The surface that the binder covered on ParE, a plasmid stabilization system protein from Acetobacteraceae, ran from an N-terminal strand across neighboring helices, where aliphatic side chains lay beside a cluster of acidic ones. The binder was a nanobody, numbered here sequentially along its chain rather than by an antibody scheme. Every structure and outcome described was computed, and none was measured.

Target sequence: MRLVWAPTAIRHLREAGGFIAQDNPDAADALIARIAETADSLALFPTSGRAAADGRRILSVPRTPFRLVYQLEGGIILILAVWHGARAWPFDPR

Starting nanobody: QVQLVESGGALVQPGGSLRLSCAASGFTISGYSARWYRQAPGKEREWVAGMWGPLGITSYEDSVKGRFTISRDDARNTVYLQMNSLKPEDTAVYYCNVGPGGEYWGQGTQVTVSS

The predicted pose of the binder on its target:
């Protein structure tokens, strides 16, 4: 499947790394790598995130407070957001 | 139908340089993370370098930092490893992996650093 990052998700990824990089650049890089590796895994396991409202899916990034919000469209995995778990999501899928 | 093909491995002298290529077919590498691994005879495969997600953030095994550079060309659907200041301990078969780890491996390309 093709993995595509929406512009908002790219901005979220940059912000997640940027917050940590002020104090620990290596930890920021490790966080970005972990988020990216989790997103990559969706190519093998596209339904591994829990189903949510409006056709979205949510996958927790292991050992981080972050989640991936994504959807599946005709052979495309579209990453919509990288979301910090302590932050309210505008369309919370509960 | 998914295929990764590594190339560019050669015999080089210590201090030399090589650029390895990993051409992907059957899928588009854009958006995916890319990785290089190496395996010396009788040793476990080890991670060498990674390029993570859409930001182009890179990381390297400590022994190669400052000498190796991972890059990619989305138009050519190809990942590269530029290797400078090569040492005998860099001798190994080099493998690329793009996307999820462990599933898609090429045949590897041999790098030998010897005087």
């Amino acid at each position: 499947m093709r993995l595509v990052w929406a512009p908002t998700a790219i901005r979220h990824l940059r912000e997640a790394g940027g917050f940590i990089a002020q104090d620990n650049p290596d930890a920021a890089d490790a966080l970005i790598a972990r988020i990216a590796e989790t997103a990559d895994s969706l190519a093998l396991f596209p339904t591994s995130g829990r189903a949510a409202a409006d056709g979205r899916r949510i996958l927790s990034v292991p050992r981080t407070p972050f989640r991936l919000v994504y959807q599946l469209e005709g052979g495309i995995i579209l990453i919509l957001a990288v979301w910090h778990g302590a932050r309210a999501w505008p369309f919370d899928p509960r | 139908q998914v295929q990764l093909v590594e190339s560019g491995g050669a015999l080089v002298q210590p201090g030399g340089s090589l650029r390895l290529s990993c051409a992907a077919s059957g899928f588009t590498i854009s958006g995916y993370s890319a990785r290089w691994y190496r395996q010396a005879p009788g040793k476990e495969r080890e991670w060498v370098a990674g390029m993570w997600g859409p930001l182009g953030i890179t990381s390297y095994e400590d022994s190669v930092k400052g000498r190796f550079t991972i890059s990619r060309d989305d138009a050519r659907n190809t990942v590269y490893l530029q290797m400078n200041s090569l040492k005998p301990e860099d001798t190994a078969v080099y493998y690329c992996n793009v996307g999820p780890g462990g599933e898609y491996w090429g045949q590897g390309t041999q790098v030998t650093v010897s005087s």

In the starting model, the binder's CDR1 loop met the target's strand at Leu3 and Trp5 and reached across to its acidic Glu37 and Asp40. CDR2 lay over a largely hydrophobic patch that included target Ile10, Leu13 and Ile32, while CDR3 rested on target Ala43 and Leu44. Each trial was made on the best design so far, called the parent.

Trial 1 changed serine 33 to tyrosine in CDR1, and it lowered predicted affinity sharply. Ser33 had hydrogen-bonded to target Asp40 through both its backbone and its side chain, whereas the variant could not be placed on the target with confidence. A phenol ring probably could not fit where the short serine side chain had met the carboxylate.

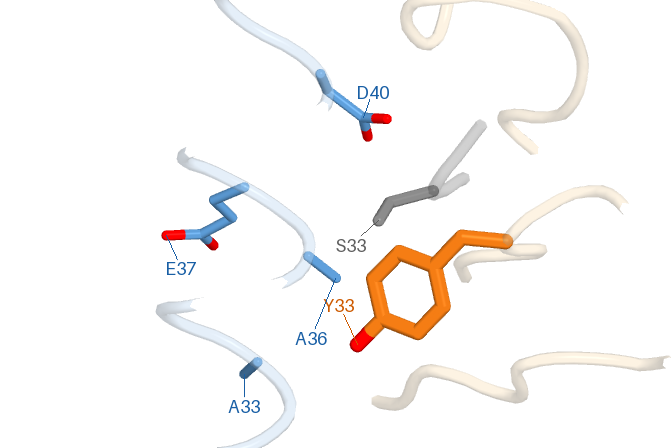
Serine 33 to tyrosine, with the old side chain in gray, the new one in orange and target Ala33, Ala36, Glu37 and Asp40 in blue. The close-ups each come from a single predicted structure, whose polar contacts are dashed; a bond that most other predictions lack is treated as absent in the text.

Trial 2 assessed tyrosine 32 to histidine with proline 54 to valine; the binder was predicted to fall far short of the parent. Tyr32 had lain against target Leu3, Asp40 and Ala43 and hydrogen-bonded to the backbone of Met1, while Pro54 had nestled among target Trp5, Ile10 and Leu13. No reliable complex emerged, and the loss could have come from either site.

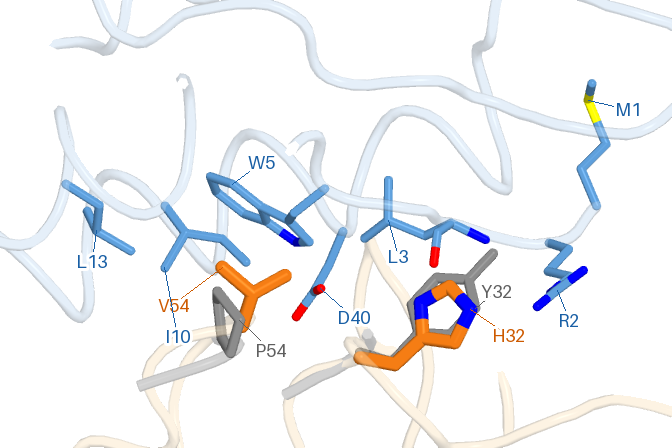
Tyrosine 32 to histidine and proline 54 to valine, overlaid on the parent's pose near target Met1, Leu3, Trp5, Ile10 and Leu13.

In trial 3, leucine 55 to arginine greatly hindered predicted binding. This CDR2 leucine had touched target Ile10, Leu13 and Arg14, and the variant found no well-defined position. A positive charge was plausibly unwelcome on a nonpolar patch bordered by the target's own arginine.

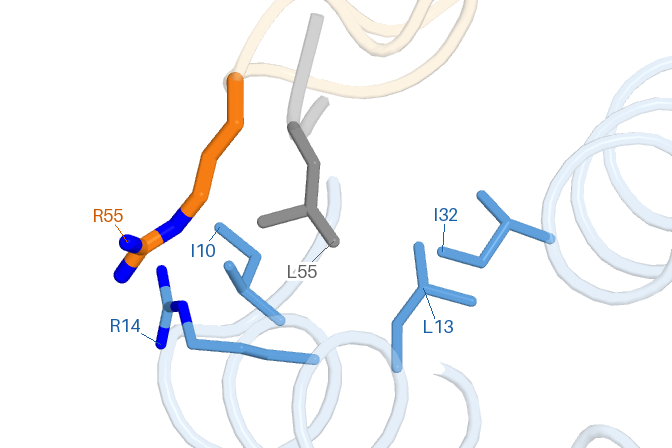
Leucine 55 to arginine, overlaid on the parent's pose beside target Ile10, Leu13, Arg14 and Ile32.

The effect of glycine 31 to leucine, in trial 4, was a steep drop in modelled affinity. Gly31 had made a backbone hydrogen bond to target Trp5, but with leucine the binding mode became uncertain. Having no side chain may have been what let CDR1 approach the target's strand so closely.

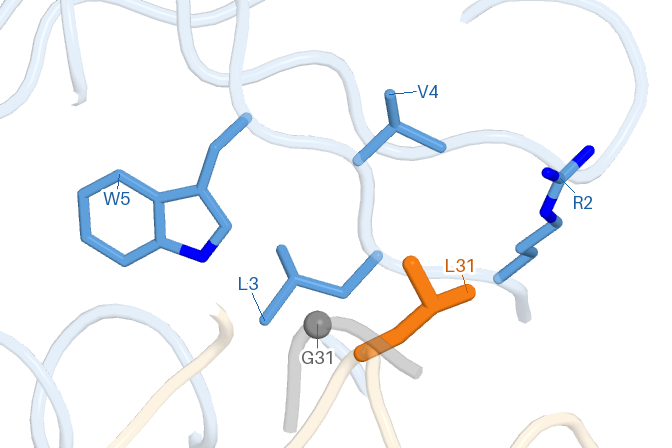
Glycine 31 to leucine, set on the parent's pose along target Arg2, Leu3, Val4 and Trp5.

Trial 5 tested leucine 55 to tyrosine with isoleucine 57 to valine, and the binder underperformed the parent in the prediction. Leu55 had covered target Ile10, Leu13 and Arg14, and Ile57 had leaned on target Ile32. The variant gave no dependable structure, so neither the bulkier ring nor the shorter branch could be singled out.

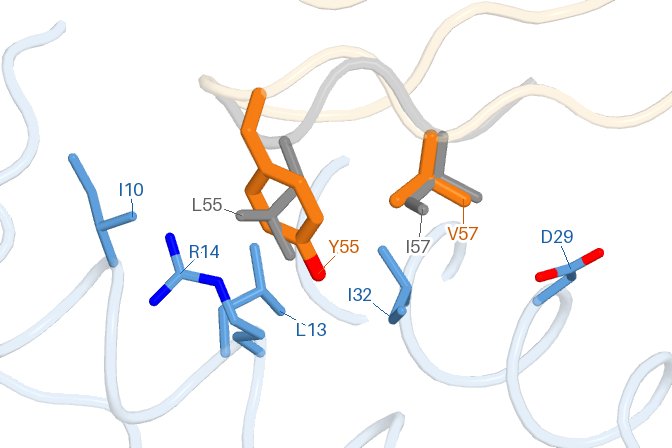
Leucine 55 to tyrosine and isoleucine 57 to valine, with target Ile10, Leu13, Arg14, Asp29 and Ile32.

For this binder, glycine 99 to asparagine, the mutation of trial 6, hindered computed binding. Gly99 in CDR3 had only grazed target Asp40, yet the variant's placement was unresolved. So slight a contact explained little, although the loop may have needed glycine's small size or backbone freedom.

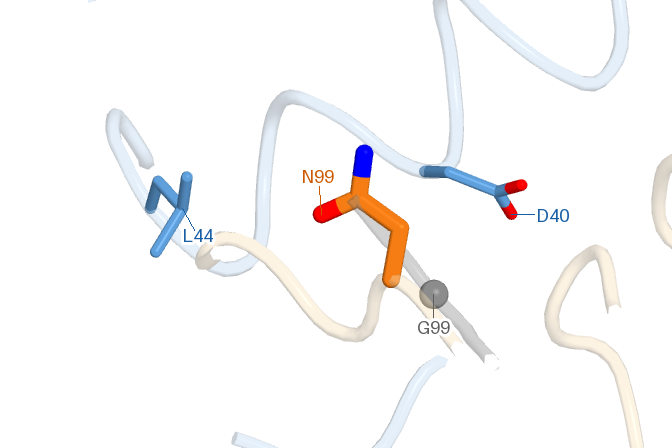
Glycine 99 to asparagine, overlaid on the parent's pose near target Asp40 and Leu44.

Trial 7 changed glycine 101 to leucine, and it raised predicted affinity. Neither residue held a lasting contact with the target, so the contacts did not account for the gain. One possibility was that leucine restricted a flexible CDR3 to more suitable shapes. The Leu101 design became the parent.

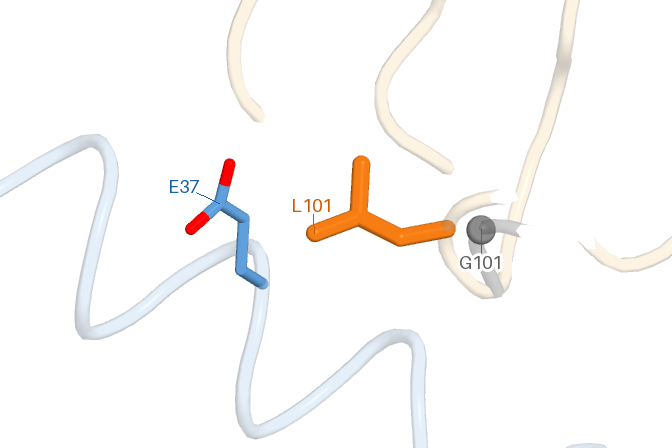
Glycine 101 to leucine, shown with target Glu37.

Serine 33 to asparagine was assessed in trial 8; the modelled binder performed far below the parent. Serine's hydrogen bonds to target Asp40 gave way to a complex that could not be confidently modelled. Asparagine can also donate hydrogen bonds, which suggested that polarity was insufficient without serine's size and geometry.

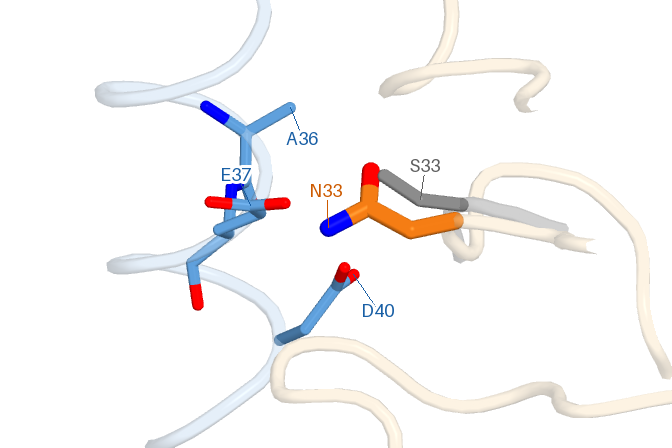
Serine 33 to asparagine, set on the parent's pose beside target Ala36, Glu37 and Asp40.

In trial 9, serine 33 to threonine was predicted to hinder binding severely. Threonine kept a hydroxyl like the one that had engaged target Asp40 and added only a methyl group, yet no trustworthy pose resulted. The site appeared too tight for a branch at the β-carbon, which could have crowded the helix or turned the hydroxyl away.

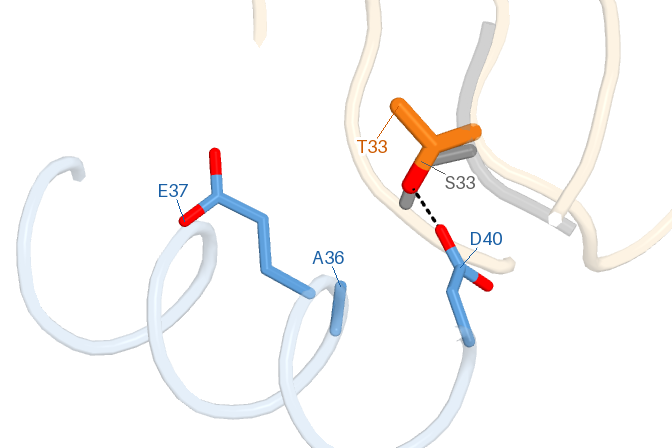
Serine 33 to threonine, with target Ala36, Glu37 and Asp40.

What tryptophan 52 to proline did in trial 10 was to raise computed affinity. The tryptophan had rested on target Ala33 and Glu37, whereas proline sat against target Ile32 and Ala33, and binder Ile57 lost its own contact with Ile32. The compact ring may have suited this nonpolar part of the helix, or it may have stiffened CDR2. Pro52 was carried forward with Leu101.

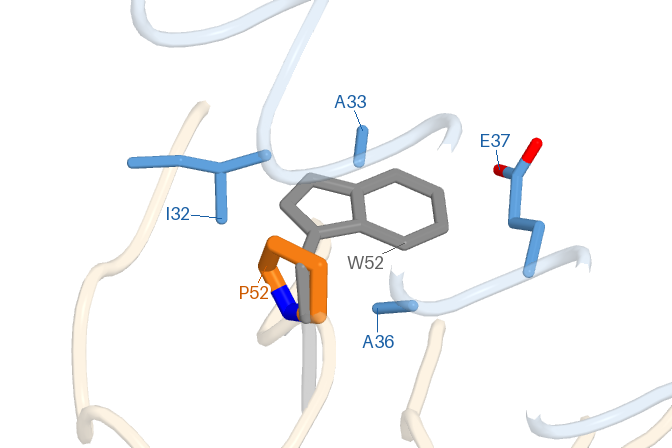
Tryptophan 52 to proline, with target Ile32, Ala33, Ala36 and Glu37.

Trial 11 examined glycine 31 to valine, and the binder was predicted to trail the parent by a wide margin. The backbone hydrogen bond to target Trp5 could no longer be assigned, since the whole pose was in doubt. Valine is smaller than the leucine tried earlier, so even a modest branched side chain seemed too much beside the strand.

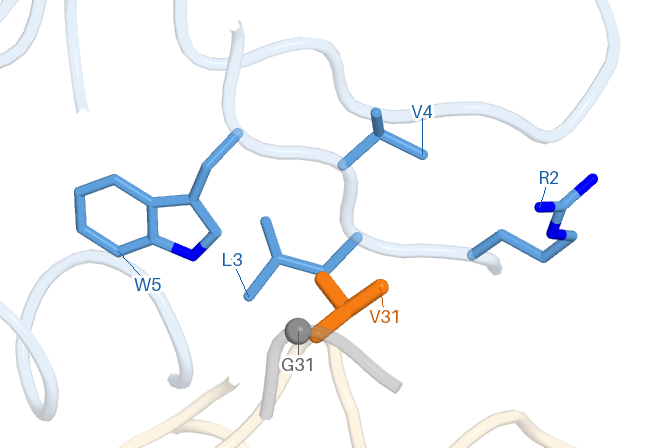
Glycine 31 to valine, overlaid on the parent's pose along target Arg2, Leu3, Val4 and Trp5.

Serine 33 to valine, in trial 12, strongly hindered modelled binding. Valine removed the hydroxyl that had bonded to target Asp40, and the binder had no settled position. Since the similarly shaped threonine had also fared badly, crowding probably contributed along with the lost hydrogen bond.

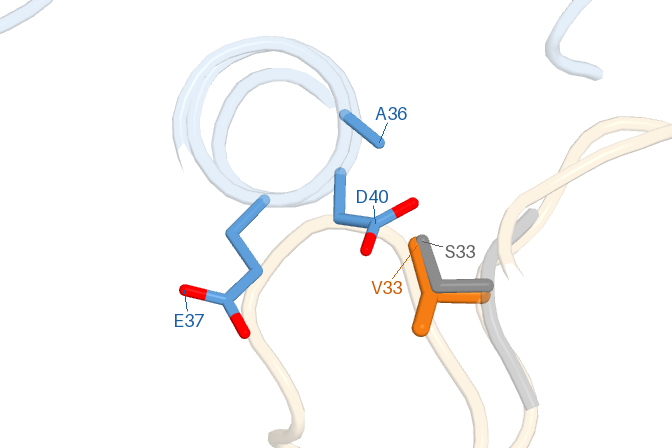
Serine 33 to valine, set on the parent's pose beside target Ala36, Glu37 and Asp40.

Trial 13 changed tyrosine 32 to aspartate, and it cut predicted affinity drastically. The ring had spanned target Leu3, Asp40 and Ala43, and without it no convincing complex formed. Aspartate offered little nonpolar surface and would have brought a negative charge close to Asp40, both likely penalties.

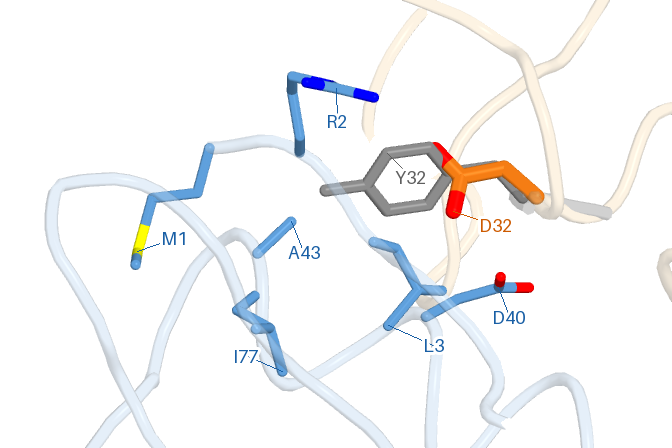
Tyrosine 32 to aspartate, overlaid on the parent's pose near target Met1, Leu3, Asp40 and Ala43.

Trial 14 assessed glycine 31 to isoleucine with proline 54 to leucine; the computed binder fell far behind the parent. Both original residues had met target Trp5, the glycine through its backbone and the proline through packing that extended to Ile10 and Leu13. The variant could not be located reliably. Earlier results made position 31 a sufficient suspect, leaving the effect of Leu54 unknown.

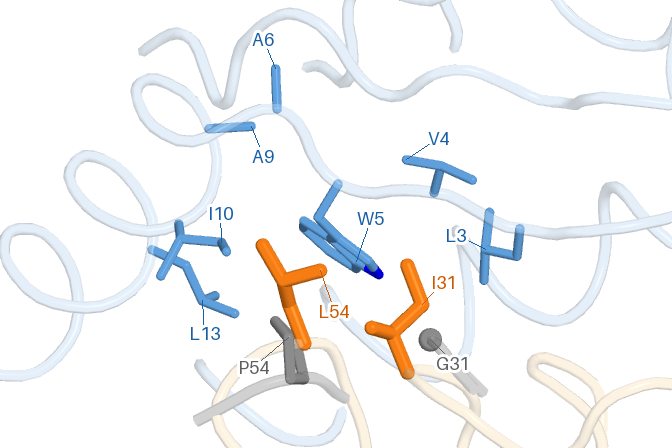
Glycine 31 to isoleucine and proline 54 to leucine, set on the parent's pose near target Leu3, Trp5, Ile10 and Leu13.

In trial 15, glycine 31 to aspartate with proline 52 to tyrosine greatly hindered predicted binding. The parent had bonded to target Trp5 through Gly31 and touched target Ile32 and Ala33 through Pro52, but the variant's arrangement was indeterminate. This fitted a need for glycine at position 31, though the large ring at 52 could also have contributed.

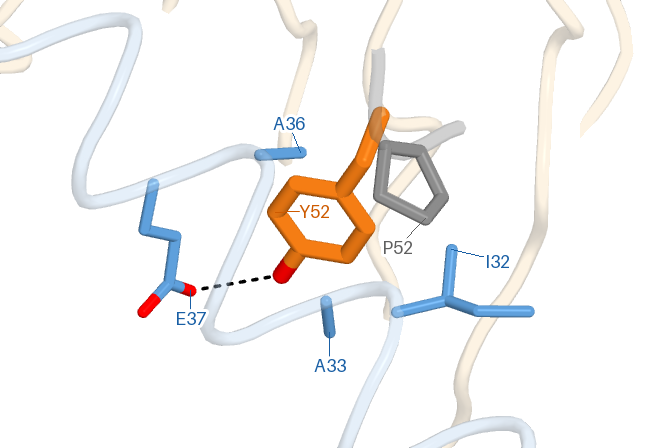
Proline 52 to tyrosine, with target Ile32, Ala33, Ala36 and Glu37.

The joint effect of arginine 35 to isoleucine and proline 100 to alanine, in trial 16, was a large fall in expected affinity. In the parent, Arg35 formed a salt bridge with target Asp40, and Pro100 lay across target Asp40, Ser41, Ala43 and Leu44. Ile35 made no persistent contact, Ala100 reached only Asp40 and Leu44, and binder Glu103 came away from Leu44. Both the lost charge pair and the thinner packing were plausible causes, and the trial did not separate them.

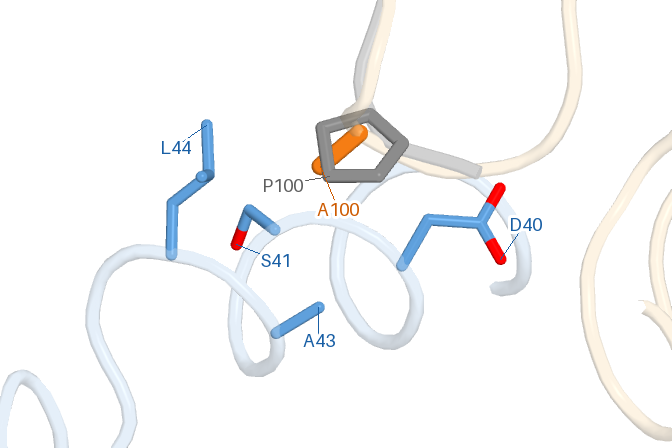
Proline 100 to alanine, with target Asp40, Ser41, Ala43 and Leu44.

Trial 17 tested leucine 55 to arginine with proline 100 to leucine; the binder was predicted to do much worse than the parent. Leu55 by then lay against target Leu13, Arg14 and Ile32, and Pro100 against the helix around target Ala43. The variant yielded no credible pose. Arg55 had already been damaging alone in an earlier parent, so little could be inferred about Leu100.

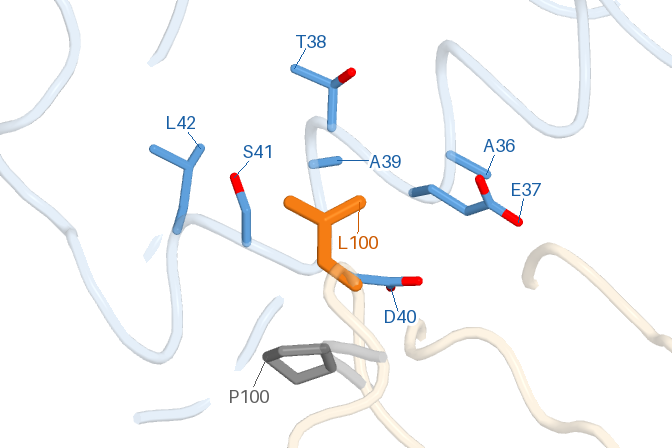
Proline 100 to leucine, overlaid on the parent's pose near target Ala36, Glu37, Asp40 and Ser41.

In trial 18, tyrosine 32 to phenylalanine with glutamate 103 to alanine helped predicted binding. Phe32 gave up the hydrogen bond to target Met1 but kept the packing against Leu3, Asp40 and Ala43, suggesting that the ring mattered more than its hydroxyl. Ala103 only brushed target Leu44, where glutamate had packed, and binder Leu101 gained a contact with target Glu37. Removing a negative charge near an acidic helix may have helped, but neither mutation was tried alone. Both passed into the parent.

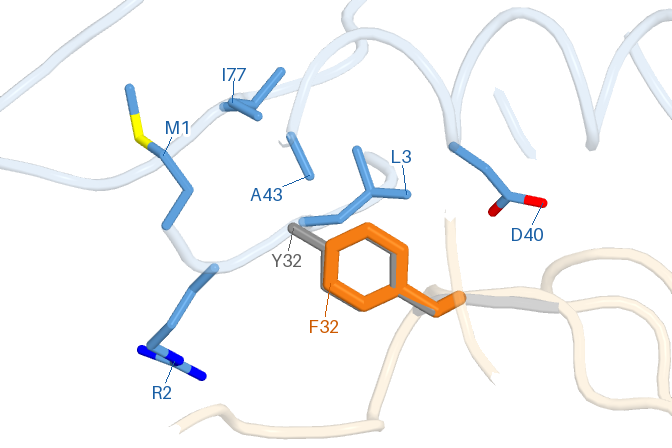
Tyrosine 32 to phenylalanine, with target Met1, Leu3, Asp40 and Ala43.

Trial 19 combined serine 33 to arginine with tyrosine 104 to phenylalanine, and the pair lowered modelled affinity sharply. Ser33 had bonded to target Asp40, while Tyr104 had scarcely reached target Leu44, and the variant had no clear binding mode. Although arginine could in principle pair with aspartate, the other results at position 33 made its bulk the likelier cause.

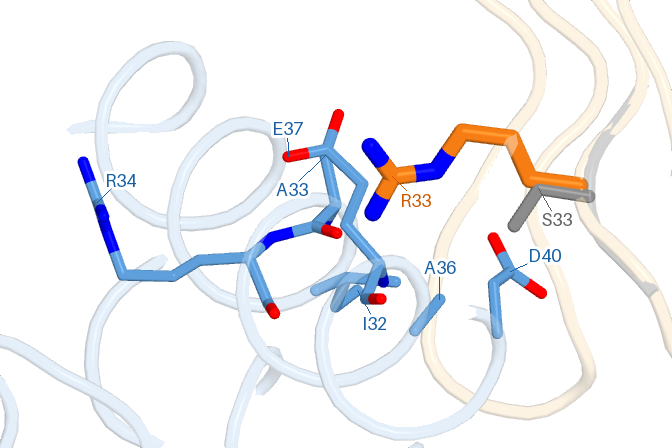
Serine 33 to arginine, set on the parent's pose beside target Ala33, Ala36, Glu37 and Asp40.

The best design overall came from trial 18. It differed from the start by Phe32, Pro52, Leu101 and Ala103, had a confidently modelled interface, and was predicted to bind far better than the starting nanobody.

Final nanobody: QVQLVESGGALVQPGGSLRLSCAASGFTISGFSARWYRQAPGKEREWVAGMPGPLGITSYEDSVKGRFTISRDDARNTVYLQMNSLKPEDTAVYYCNVGPLGAYWGQGTQVTVSS

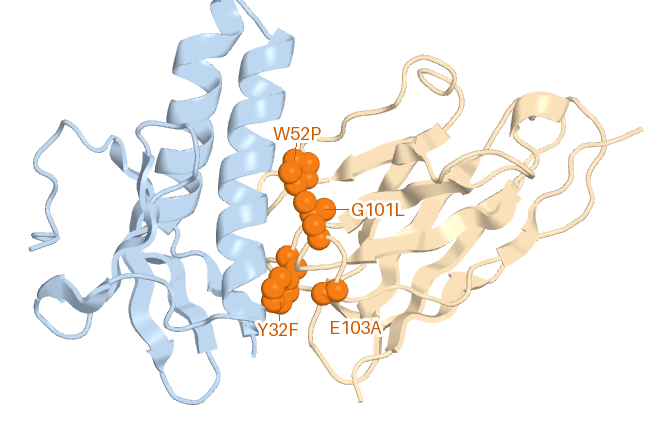
The whole final complex, with the target in pale blue, the binder in pale orange and the side chains that differ from the start as orange spheres.

The predictions favored a binder whose CDR1 fitted closely against the target. Glycine at binder position 31 supplied a backbone hydrogen bond to target Trp5, and a largely nonpolar aromatic ring at 32 covered target Leu3 and Ala43. Target Asp40 was the polar center, held by hydrogen bonds from binder Ser33 and a salt bridge from binder Arg35.

Around that center, the favored side chains were compact and nonpolar: proline at 52 on target Ile32 and Ala33, proline at 54 and leucine at 55 on the patch around target Leu13, and proline at 100 on the helix from target Asp40 to Leu44. Arg35, Pro54 and Pro100 were changed only alongside other residues, so the case for them rested mainly on their contacts. In CDR3 the models also preferred glycine at 99 and leucine at 101, and they did not require glutamate at 103.

The changes to avoid, by these predictions, were a side chain at position 31, anything larger than serine at 33, a negative charge in place of the ring at 32, a positive charge at 55, and the combined loss of the salt bridge at 35 and the proline at 100.